The target is a bacterial phosphohistidine phosphatase.

Target sequence: MKRISLLRHAKSSWDHPGLADFDRPLNQRGRRDAPEMGRRFKARGQIPDLIITSPALRAITTARMAARQMGFPEGNIIEEHALYHANASRILAIVQSLESYAEHVMLIGHNPGFNDLANRLSEARIDNLPTAAVFCVDFDVEDWSDIGTGQGRFVYFDCPKRPFQN

Starting nanobody (VHH), numbered sequentially along the chain: EVQLLESGGGEVQPGGSLRLSCAASGFAVSKNLVSWYRQAPGKQREWVSDISVSGDTDYAESVKGRFTISRDNAKNTLYLQMSSLRAEDTAVYYCAREQYGKGGPSNVWGQGTLVTVKP

Structure prediction before any mutation:
Amino acid sequence: MKRISLLRHAKSSWDHPGLADFDRPLNQRGRRDAPEMGRRFKARGQIPDLIITSPALRAITTARMAARQMGFPEGNIIEEHALYHANASRILAIVQSLESYAEHVMLIGHNPGFNDLANRLSEARIDNLPTAAVFCVDFDVEDWSDIGTGQGRFVYFDCPKRPFQN
Amino acid sequence: EVQLLESGGGEVQPGGSLRLSCAASGFAVSKNLVSWYRQAPGKQREWVSDISVSGDTDYAESVKGRFTISRDNAKNTLYLQMSSLRAEDTAVYYCAREQYGKGGPSNVWGQGTLVTVKP
Repeated sequence: MKRISLLRHAKSSWDHPGLADFDRPLNQRGRRDAPEMGRRFKARGQIPDLIITSPALRAITTARMAARQMGFPEGNIIEEHALYHANASRILAIVQSLESYAEHVMLIGHNPGFNDLANRLSEARIDNLPTAAVFCVDFDVEDWSDIGTGQGRFVYFDCPKRPFQN
Repeated sequence: EVQLLESGGGEVQPGGSLRLSCAASGFAVSKNLVSWYRQAPGKQREWVSDISVSGDTDYAESVKGRFTISRDNAKNTLYLQMSSLRAEDTAVYYCAREQYGKGGPSNVWGQGTLVTVKP
């Protein structure tokens, strides 16, 4: 069984004119929401074997903050530039290239590609994957190369605005 | 053992065409993200194109519309059809199997095949 968690980066700041998009940091809300989602992932037992993130500052910062709360070693987070504003097909190609030992990958990146992929993996549909939201899908396969569109089973969706029930 | 062997390079006039081949062994091209890269003299290796397990293709902006990646799963071979070749396409072309694991990307590379576009 293989599990994909798609996490859109937390809310970023527009208060720094002159910064390139790649270098935009999280805002205060994003810095609150990223560790909160990490705490929720831990409480649900949803700790991934692999974290692969866009290296954009807002995405890698989200990944690091969530990893701290999950007890995932920050040095094991994989930065992958191909995830920076990747479309759905690019994201899927990366997933299909994962080594078989991994059972749960968390990908951290950007819309619209993350939202688009979320809508292609199973019958579940979302209009918008909000900042710091997670969309989780399971596949009954042995190898990541067997992942295909429409073949997943939706597990759960969560975002910071949604109340968390312990 | 995973191996990749490129062929089909050579000299061509501007505007000409070449077809590169990459014979794979030790893995199935149908089950992997497989790619073409190139390295011009004095420059860094750059990504050119890839084809995913699902058959989705993608191209560097500099070659889009001129190059076509494909694969033959029965022959376990990756291809790059190059047309409308320009002087800036002169490079050693490499194929690669892309993979992600514990330590990050762990690509396997071929030895390369030289493409020269004559002035």

All structures and binding effects here come from computed models of the complex, and none is measured.

Round 1 is L33->F in CDR1, which is computed to bind much more weakly than the starting nanobody, our first parent. The leucine rests against the target's A93, whereas the phenylalanine variant has no reliable docking arrangement, so there are no new contacts to read. A plausible inference is that the ring is too bulky to sit this close to the target helix.

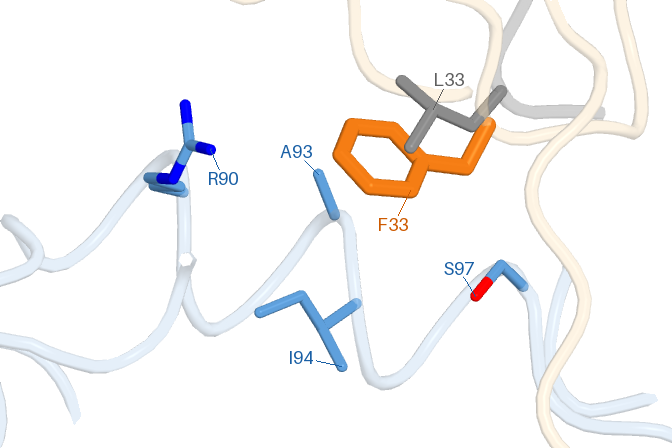
L33->F, with the old side chain in gray, the new one in orange, and target residues R90, A93, I94 and S97 in blue. The close-ups each come from a single predicted structure, whose polar contacts are dashed; the text goes by what most predictions agree on, which may be fewer bonds.

Round 2 tries N107->V in CDR3, and the models say this variant should bind more tightly than the parent. Neither asparagine nor valine keeps a consistent contact with the target, so the contacts don't explain the gain. Valine favors extended backbone conformations and might steady the base of the loop, but that is a guess. N107->V is carried forward into the new parent.

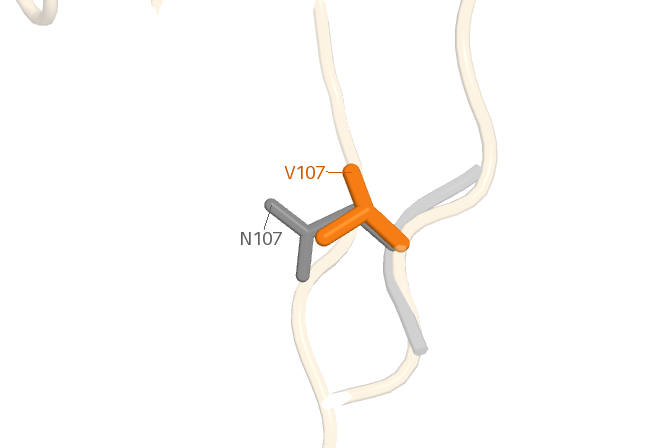
N107->V, with no target residue near enough to be drawn.

In round 3, D50->H in CDR2 is predicted to reduce affinity sharply compared with the parent. The aspartate forms a salt bridge with the target's R90. Histidine still hydrogen-bonds to that arginine and lies against it, but it cannot supply a negative charge, which is probably what matters. Elsewhere, binder L33 gains contact with target S97, while binder K31 loses target S145 and binder D56 loses its hydrogen bond to target S89. D50 stays.

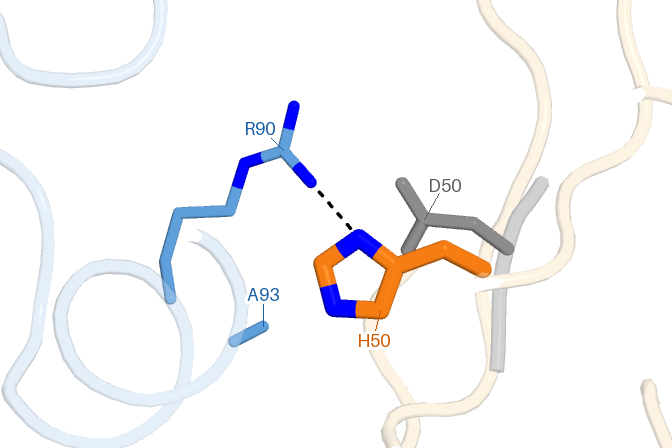
D50->H beside target residues R90 and A93.

Round 4's K102->M substitution in CDR3 is modelled as roughly neutral for affinity. In the parent, the lysine only grazes the target's L50 and E99. Methionine lies against target Y101 and makes a backbone hydrogen bond to it, while the hydrogen bond from binder D56 to target S89 drops out. These changes may offset each other or simply count for little. The parent is kept.

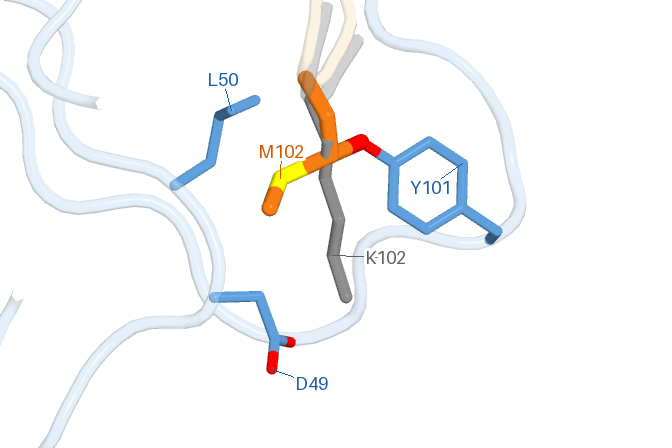
K102->M with target residues D49, L50 and Y101.

Introducing D58->E in CDR2, in round 5, is expected to leave binding about where it was. The aspartate makes its own salt bridge with target R90. Glutamate, one methylene longer, instead rests against R90 and hydrogen-bonds to target N87, and binder D56 again loses its hydrogen bond to target S89. The new arrangement seems a fair trade, perhaps because it keeps a negative charge near the arginine. The mutation is not adopted.

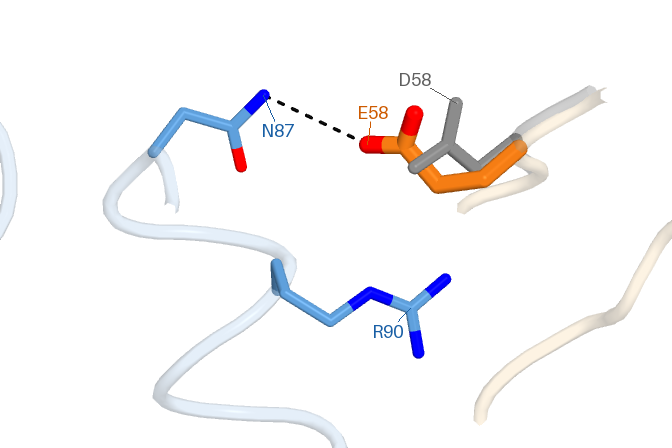
D58->E with target residues N87 and R90.

For G101->V in CDR3, round 6, the computed result is weaker binding than the parent's. The binder's glycine makes only glancing contact with target L50, I78 and E99, and valine settles against E99. Closer contact need not help: glycine can adopt backbone angles that a branched residue finds costly, and the loop may rely on that freedom or on the lack of bulk. The glycine remains.

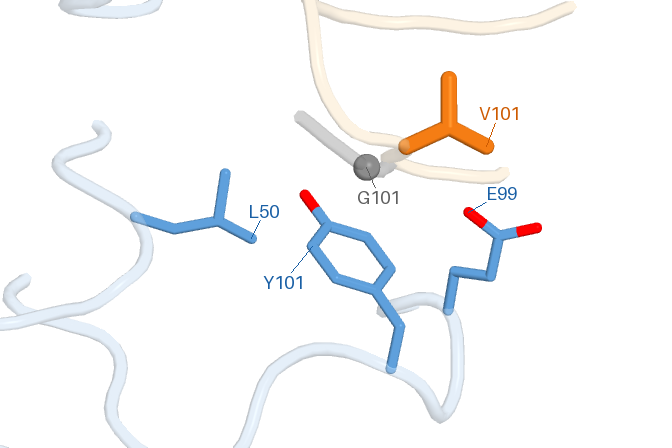
G101->V near target residues L50, E99 and Y101.

Round 7 makes S54->T in CDR2, a variant predicted to bind far less tightly than the parent. Serine hydrogen-bonds to the target's Q96, while threonine hardly reaches that residue. Both carry a hydroxyl, so the likely problem is that threonine's extra methyl group keeps it from pointing the same way. Even a conservative swap can be expensive when a bond depends on geometry, and S54 is retained.

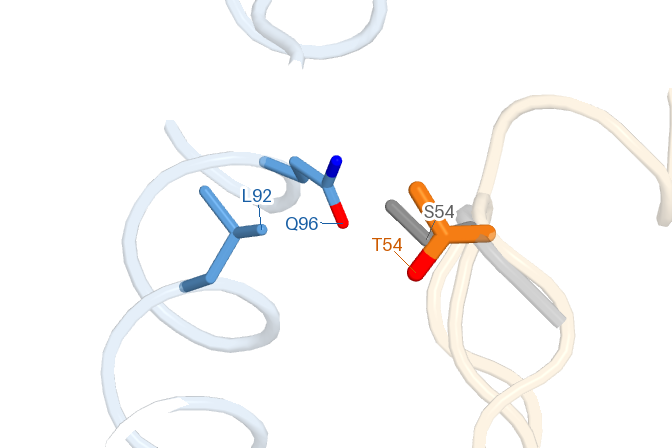
S54->T next to target residues L92 and Q96.

D56->L in CDR2, compared with the parent in round 8, is predicted to reduce affinity by a large margin. The aspartate both touches and hydrogen-bonds to target S89, and leucine keeps only the touch. That bond also disappears in rounds 4 and 5 with no net penalty, so its loss is probably not the whole story. Putting a greasy side chain in place of an acid near the target's R90 may be the greater cost. The parent stands.

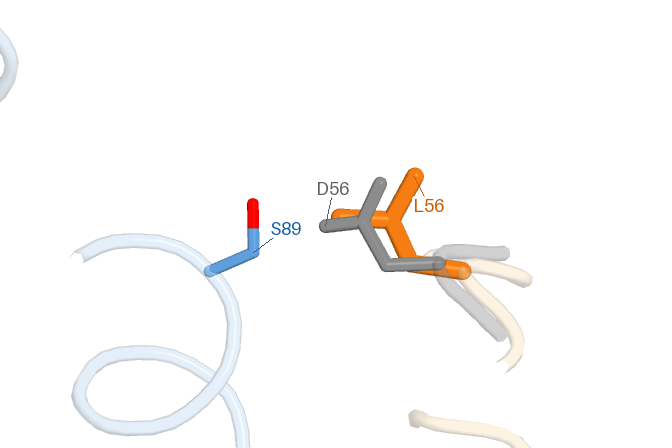
D56->L with target residue S89.

Round 9's D50->T substitution greatly reduces predicted affinity. The salt bridge to target R90 is gone, and threonine finds no lasting contact in its place. Binder D56 lets go of target S89 and binder K31 of target S145, although binder L33 picks up target S97. With both histidine and the smaller threonine faring poorly, charge looks like a better explanation than size. The aspartate is kept.

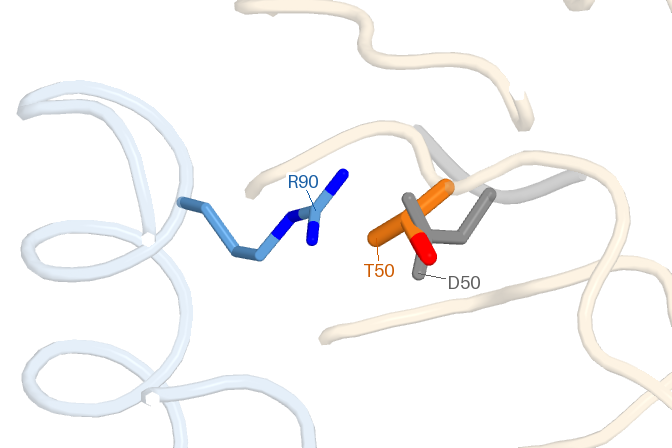
D50->T with target residue R90.

Introducing G101->L in round 10 is expected to lower binding drastically. Where the binder's glycine skims target L50, I78 and E99, the leucine variant cannot be placed on the target with any confidence. Taken with the valine result, this suggests a cramped or tightly turned part of CDR3, where a larger side chain does more harm. The mutation is dropped.

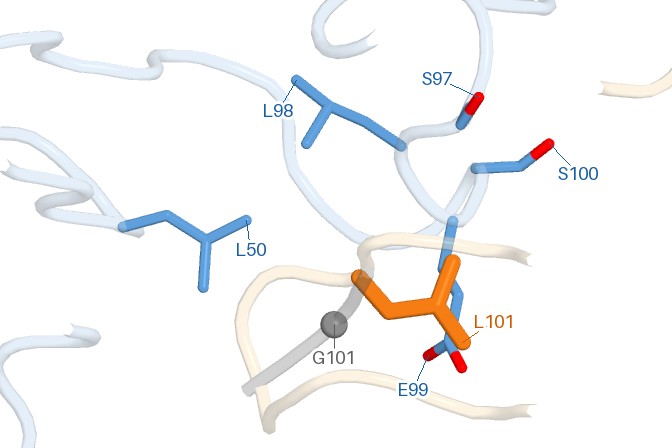
G101->L laid onto the parent's pose, with target residues L50, S97, L98, E99 and S100.

Round 11 is V53->H in CDR2, and the calculation gives much weaker binding than for the parent. Valine nestles against the target's Q96 and S145, but with histidine no dependable binding mode emerges. Those target residues are polar, yet their carbon atoms can still seat a small nonpolar group, and the larger, polar ring presumably fits them poorly. V53 stays.

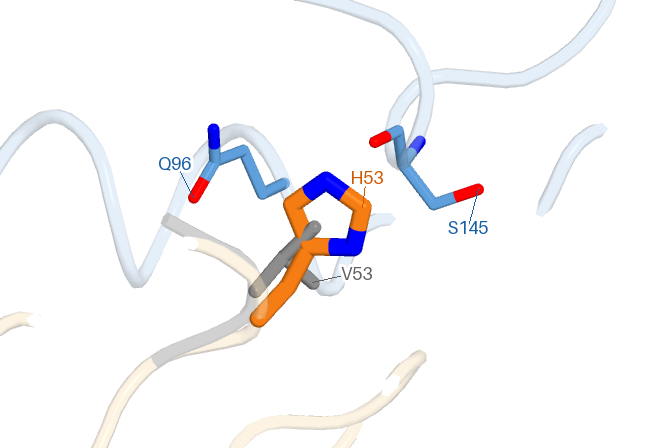
V53->H with target residues Q96 and S145.

In round 12, the Q99->N variant in CDR3 should, by prediction, bind less tightly than the parent. The binder's glutamine lightly brushes target S97 and E99, and the shorter asparagine brushes only S97. Reduced reach may contribute, though contacts this faint don't really account for the result. The glutamine is retained.

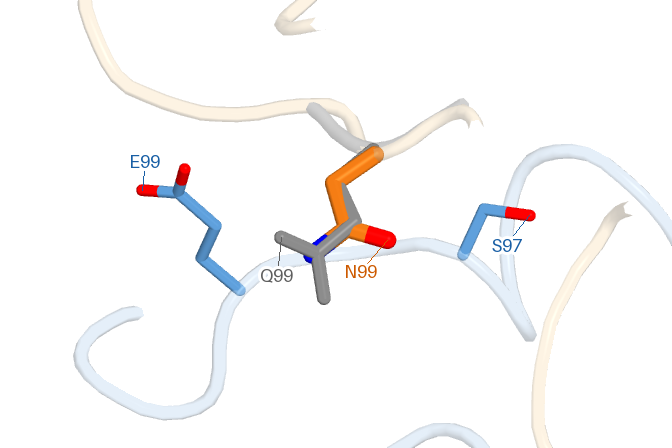
Q99->N near target residues S97 and E99.

Round 13 tries K102->R, which is predicted to preserve about the parent's affinity. In place of lysine's marginal contact with target L50 and E99, arginine rests on target Y101 and forms a backbone hydrogen bond to it, just as methionine does. Since charged and uncharged replacements behave alike, this position appears to accept a long side chain of either kind. The parent keeps its lysine.

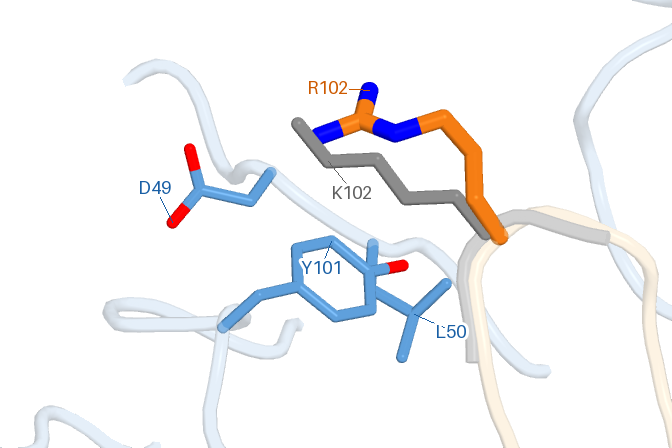
K102->R with target residues D49, L50 and Y101.

The E98->I substitution in CDR3, round 14, enhances modelled affinity. Both the binder's glutamate and its replacement make only slight contact with target S97, so no new interaction explains this. Isoleucine might support the start of the loop better, or it might help to shed a charge that has no partner on the target. E98->I joins N107->V in the parent.

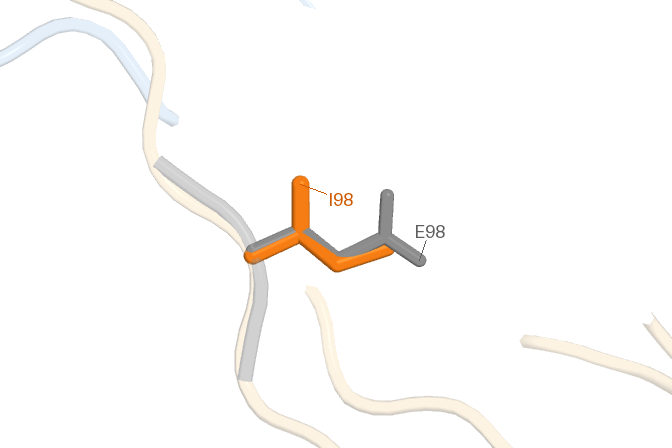
E98->I, with no target residue close enough to appear.

Introducing P105->R in CDR3, in round 15, is expected to raise binding over that updated parent. Proline scarcely meets the target's E80, whereas arginine forms a salt bridge with it. A long, positive side chain suits this acidic strand residue, and the new charge pair is the likeliest source of the gain, although removing proline may also relax the loop. The parent now carries E98->I/P105->R/N107->V.

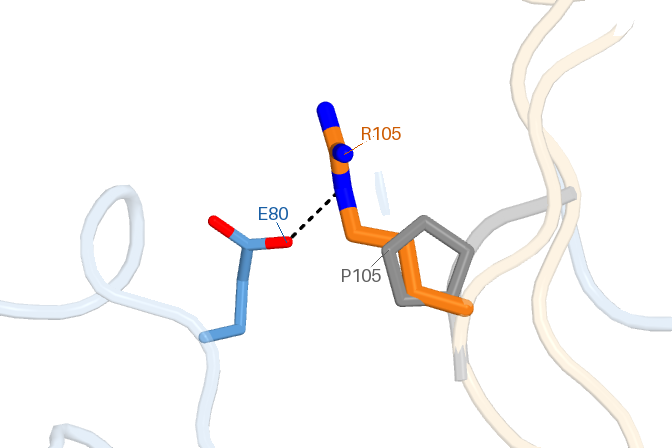
P105->R with target residue E80.

For V53->N in round 16, computed binding is far weaker than the parent's. Like valine, asparagine lies against target Q96, and it trades valine's packing against target S145 for a hydrogen bond to that residue's backbone. Binder W47 also gains contact with target R90, but the neighboring binder S54 loses its hydrogen bond to Q96. As with histidine, a polar residue seems a poor substitute for valine's compact fit, and here it may also shift the serine. Valine is kept.

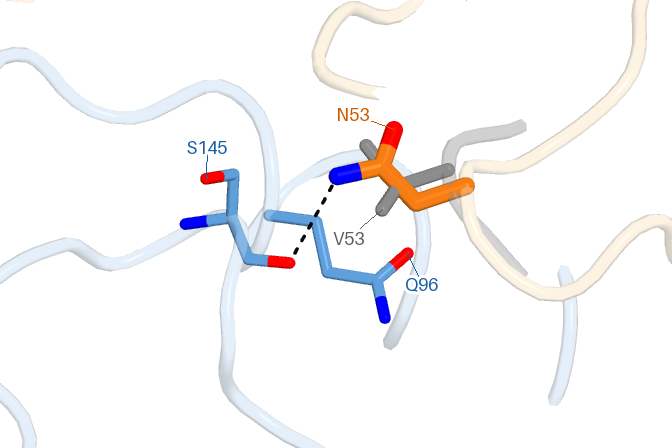
V53->N with target residues Q96 and S145.

Round 17 makes S54->W, and in the models this variant should bind much less tightly than the parent. Serine's hydrogen bond to target Q96 gives way to tryptophan contacts with target L92, R120, G148 and T149, while binder V53 comes away from target S145. Covering more surface apparently doesn't make up for disturbing the local fit. Threonine and tryptophan both forfeit the Q96 bond, which points to a need for a small, well-aimed hydroxyl. S54 remains.

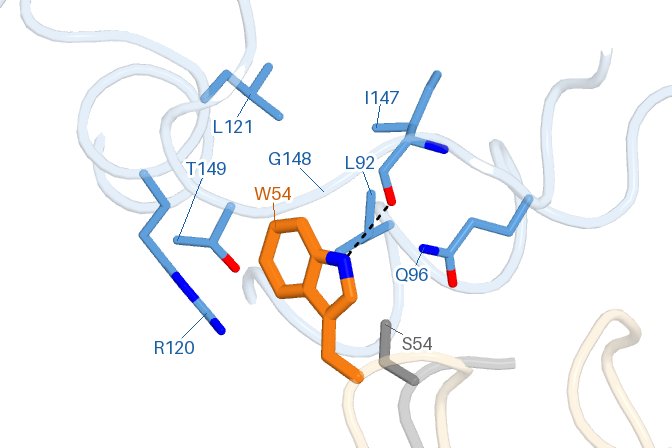
S54->W among target residues L92, Q96, R120, L121, I147, G148 and T149.

In round 18, S52->P in CDR2 is predicted to reduce affinity relative to the parent. Proline sits against target A93 just as serine does, so the visible differences lie elsewhere: binder D56 gains a hydrogen bond to target S89, and binder S54 loses its bond to target Q96. Proline's rigid backbone may reshape the loop enough to misalign S54. The parent is unchanged.

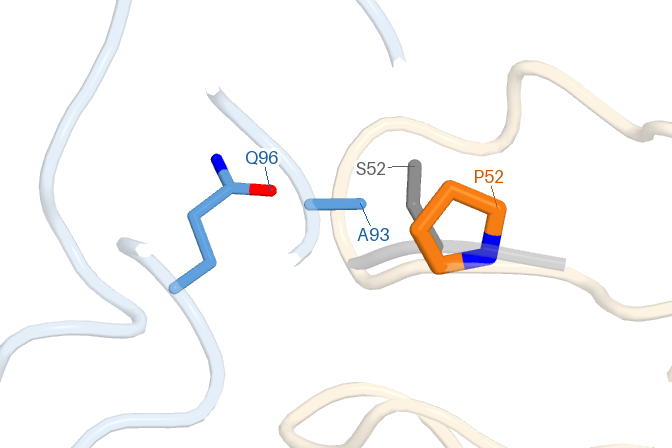
S52->P with target residues A93 and Q96.

The best-ranked design of the series is E98->I/P105->R/N107->V. It is predicted to bind far better than the starting nanobody, and its interface is modelled with confidence.

Final sequence: EVQLLESGGGEVQPGGSLRLSCAASGFAVSKNLVSWYRQAPGKQREWVSDISVSGDTDYAESVKGRFTISRDNAKNTLYLQMSSLRAEDTAVYYCARIQYGKGGRSVVWGQGTLVTVKP

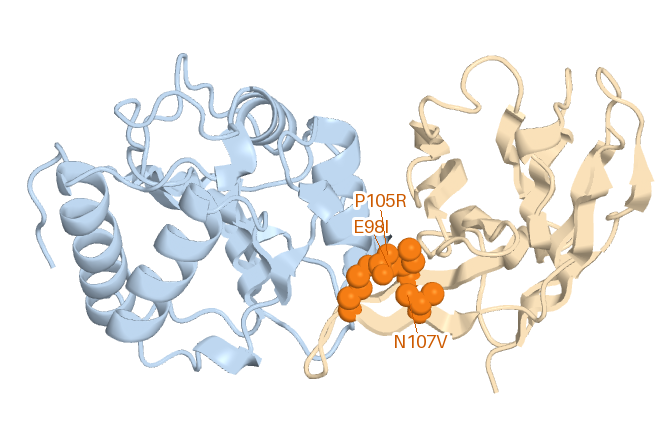
The whole final complex, with the target in pale blue, the binder in pale orange and the side chains that differ from the start as orange spheres.

For this target, the predictions favor a CDR2 that meets the helical stretch from S89 to S97 with acids and small side chains. Binder D50 and D58 both pair with target R90, and binder D56 sits against target S89. Keep aspartate at 50 and 56, while 58 also tolerates glutamate. Between them, the models prefer binder S52 against target A93, a compact nonpolar V53 against target Q96 and S145, and S54 hydrogen-bonded to Q96. Every variant that loses that last bond ranks below its parent. In CDR1, binder K31 touches target S145, and leucine is favored over phenylalanine at 33.

In CDR3, binder Y100 looks like the anchor, though no round mutates it. It lies against target I52, E80, I94, S97 and L98, hydrogen-bonds to E80, and pairs its backbone with those of target S97 and E99. Around it, the predictions favor glutamine at binder position 99, glycine at 101 and an arginine at 105 that reaches target E80. Lysine, arginine and methionine serve about equally at 102, and branched nonpolar residues are preferred at 98 and 107 for reasons the contacts don't reveal. On the binder, the models argue against extra bulk at 33, 54 or 101, polar replacements at 53, proline at 52, and removing the negative charge at 50 or 56.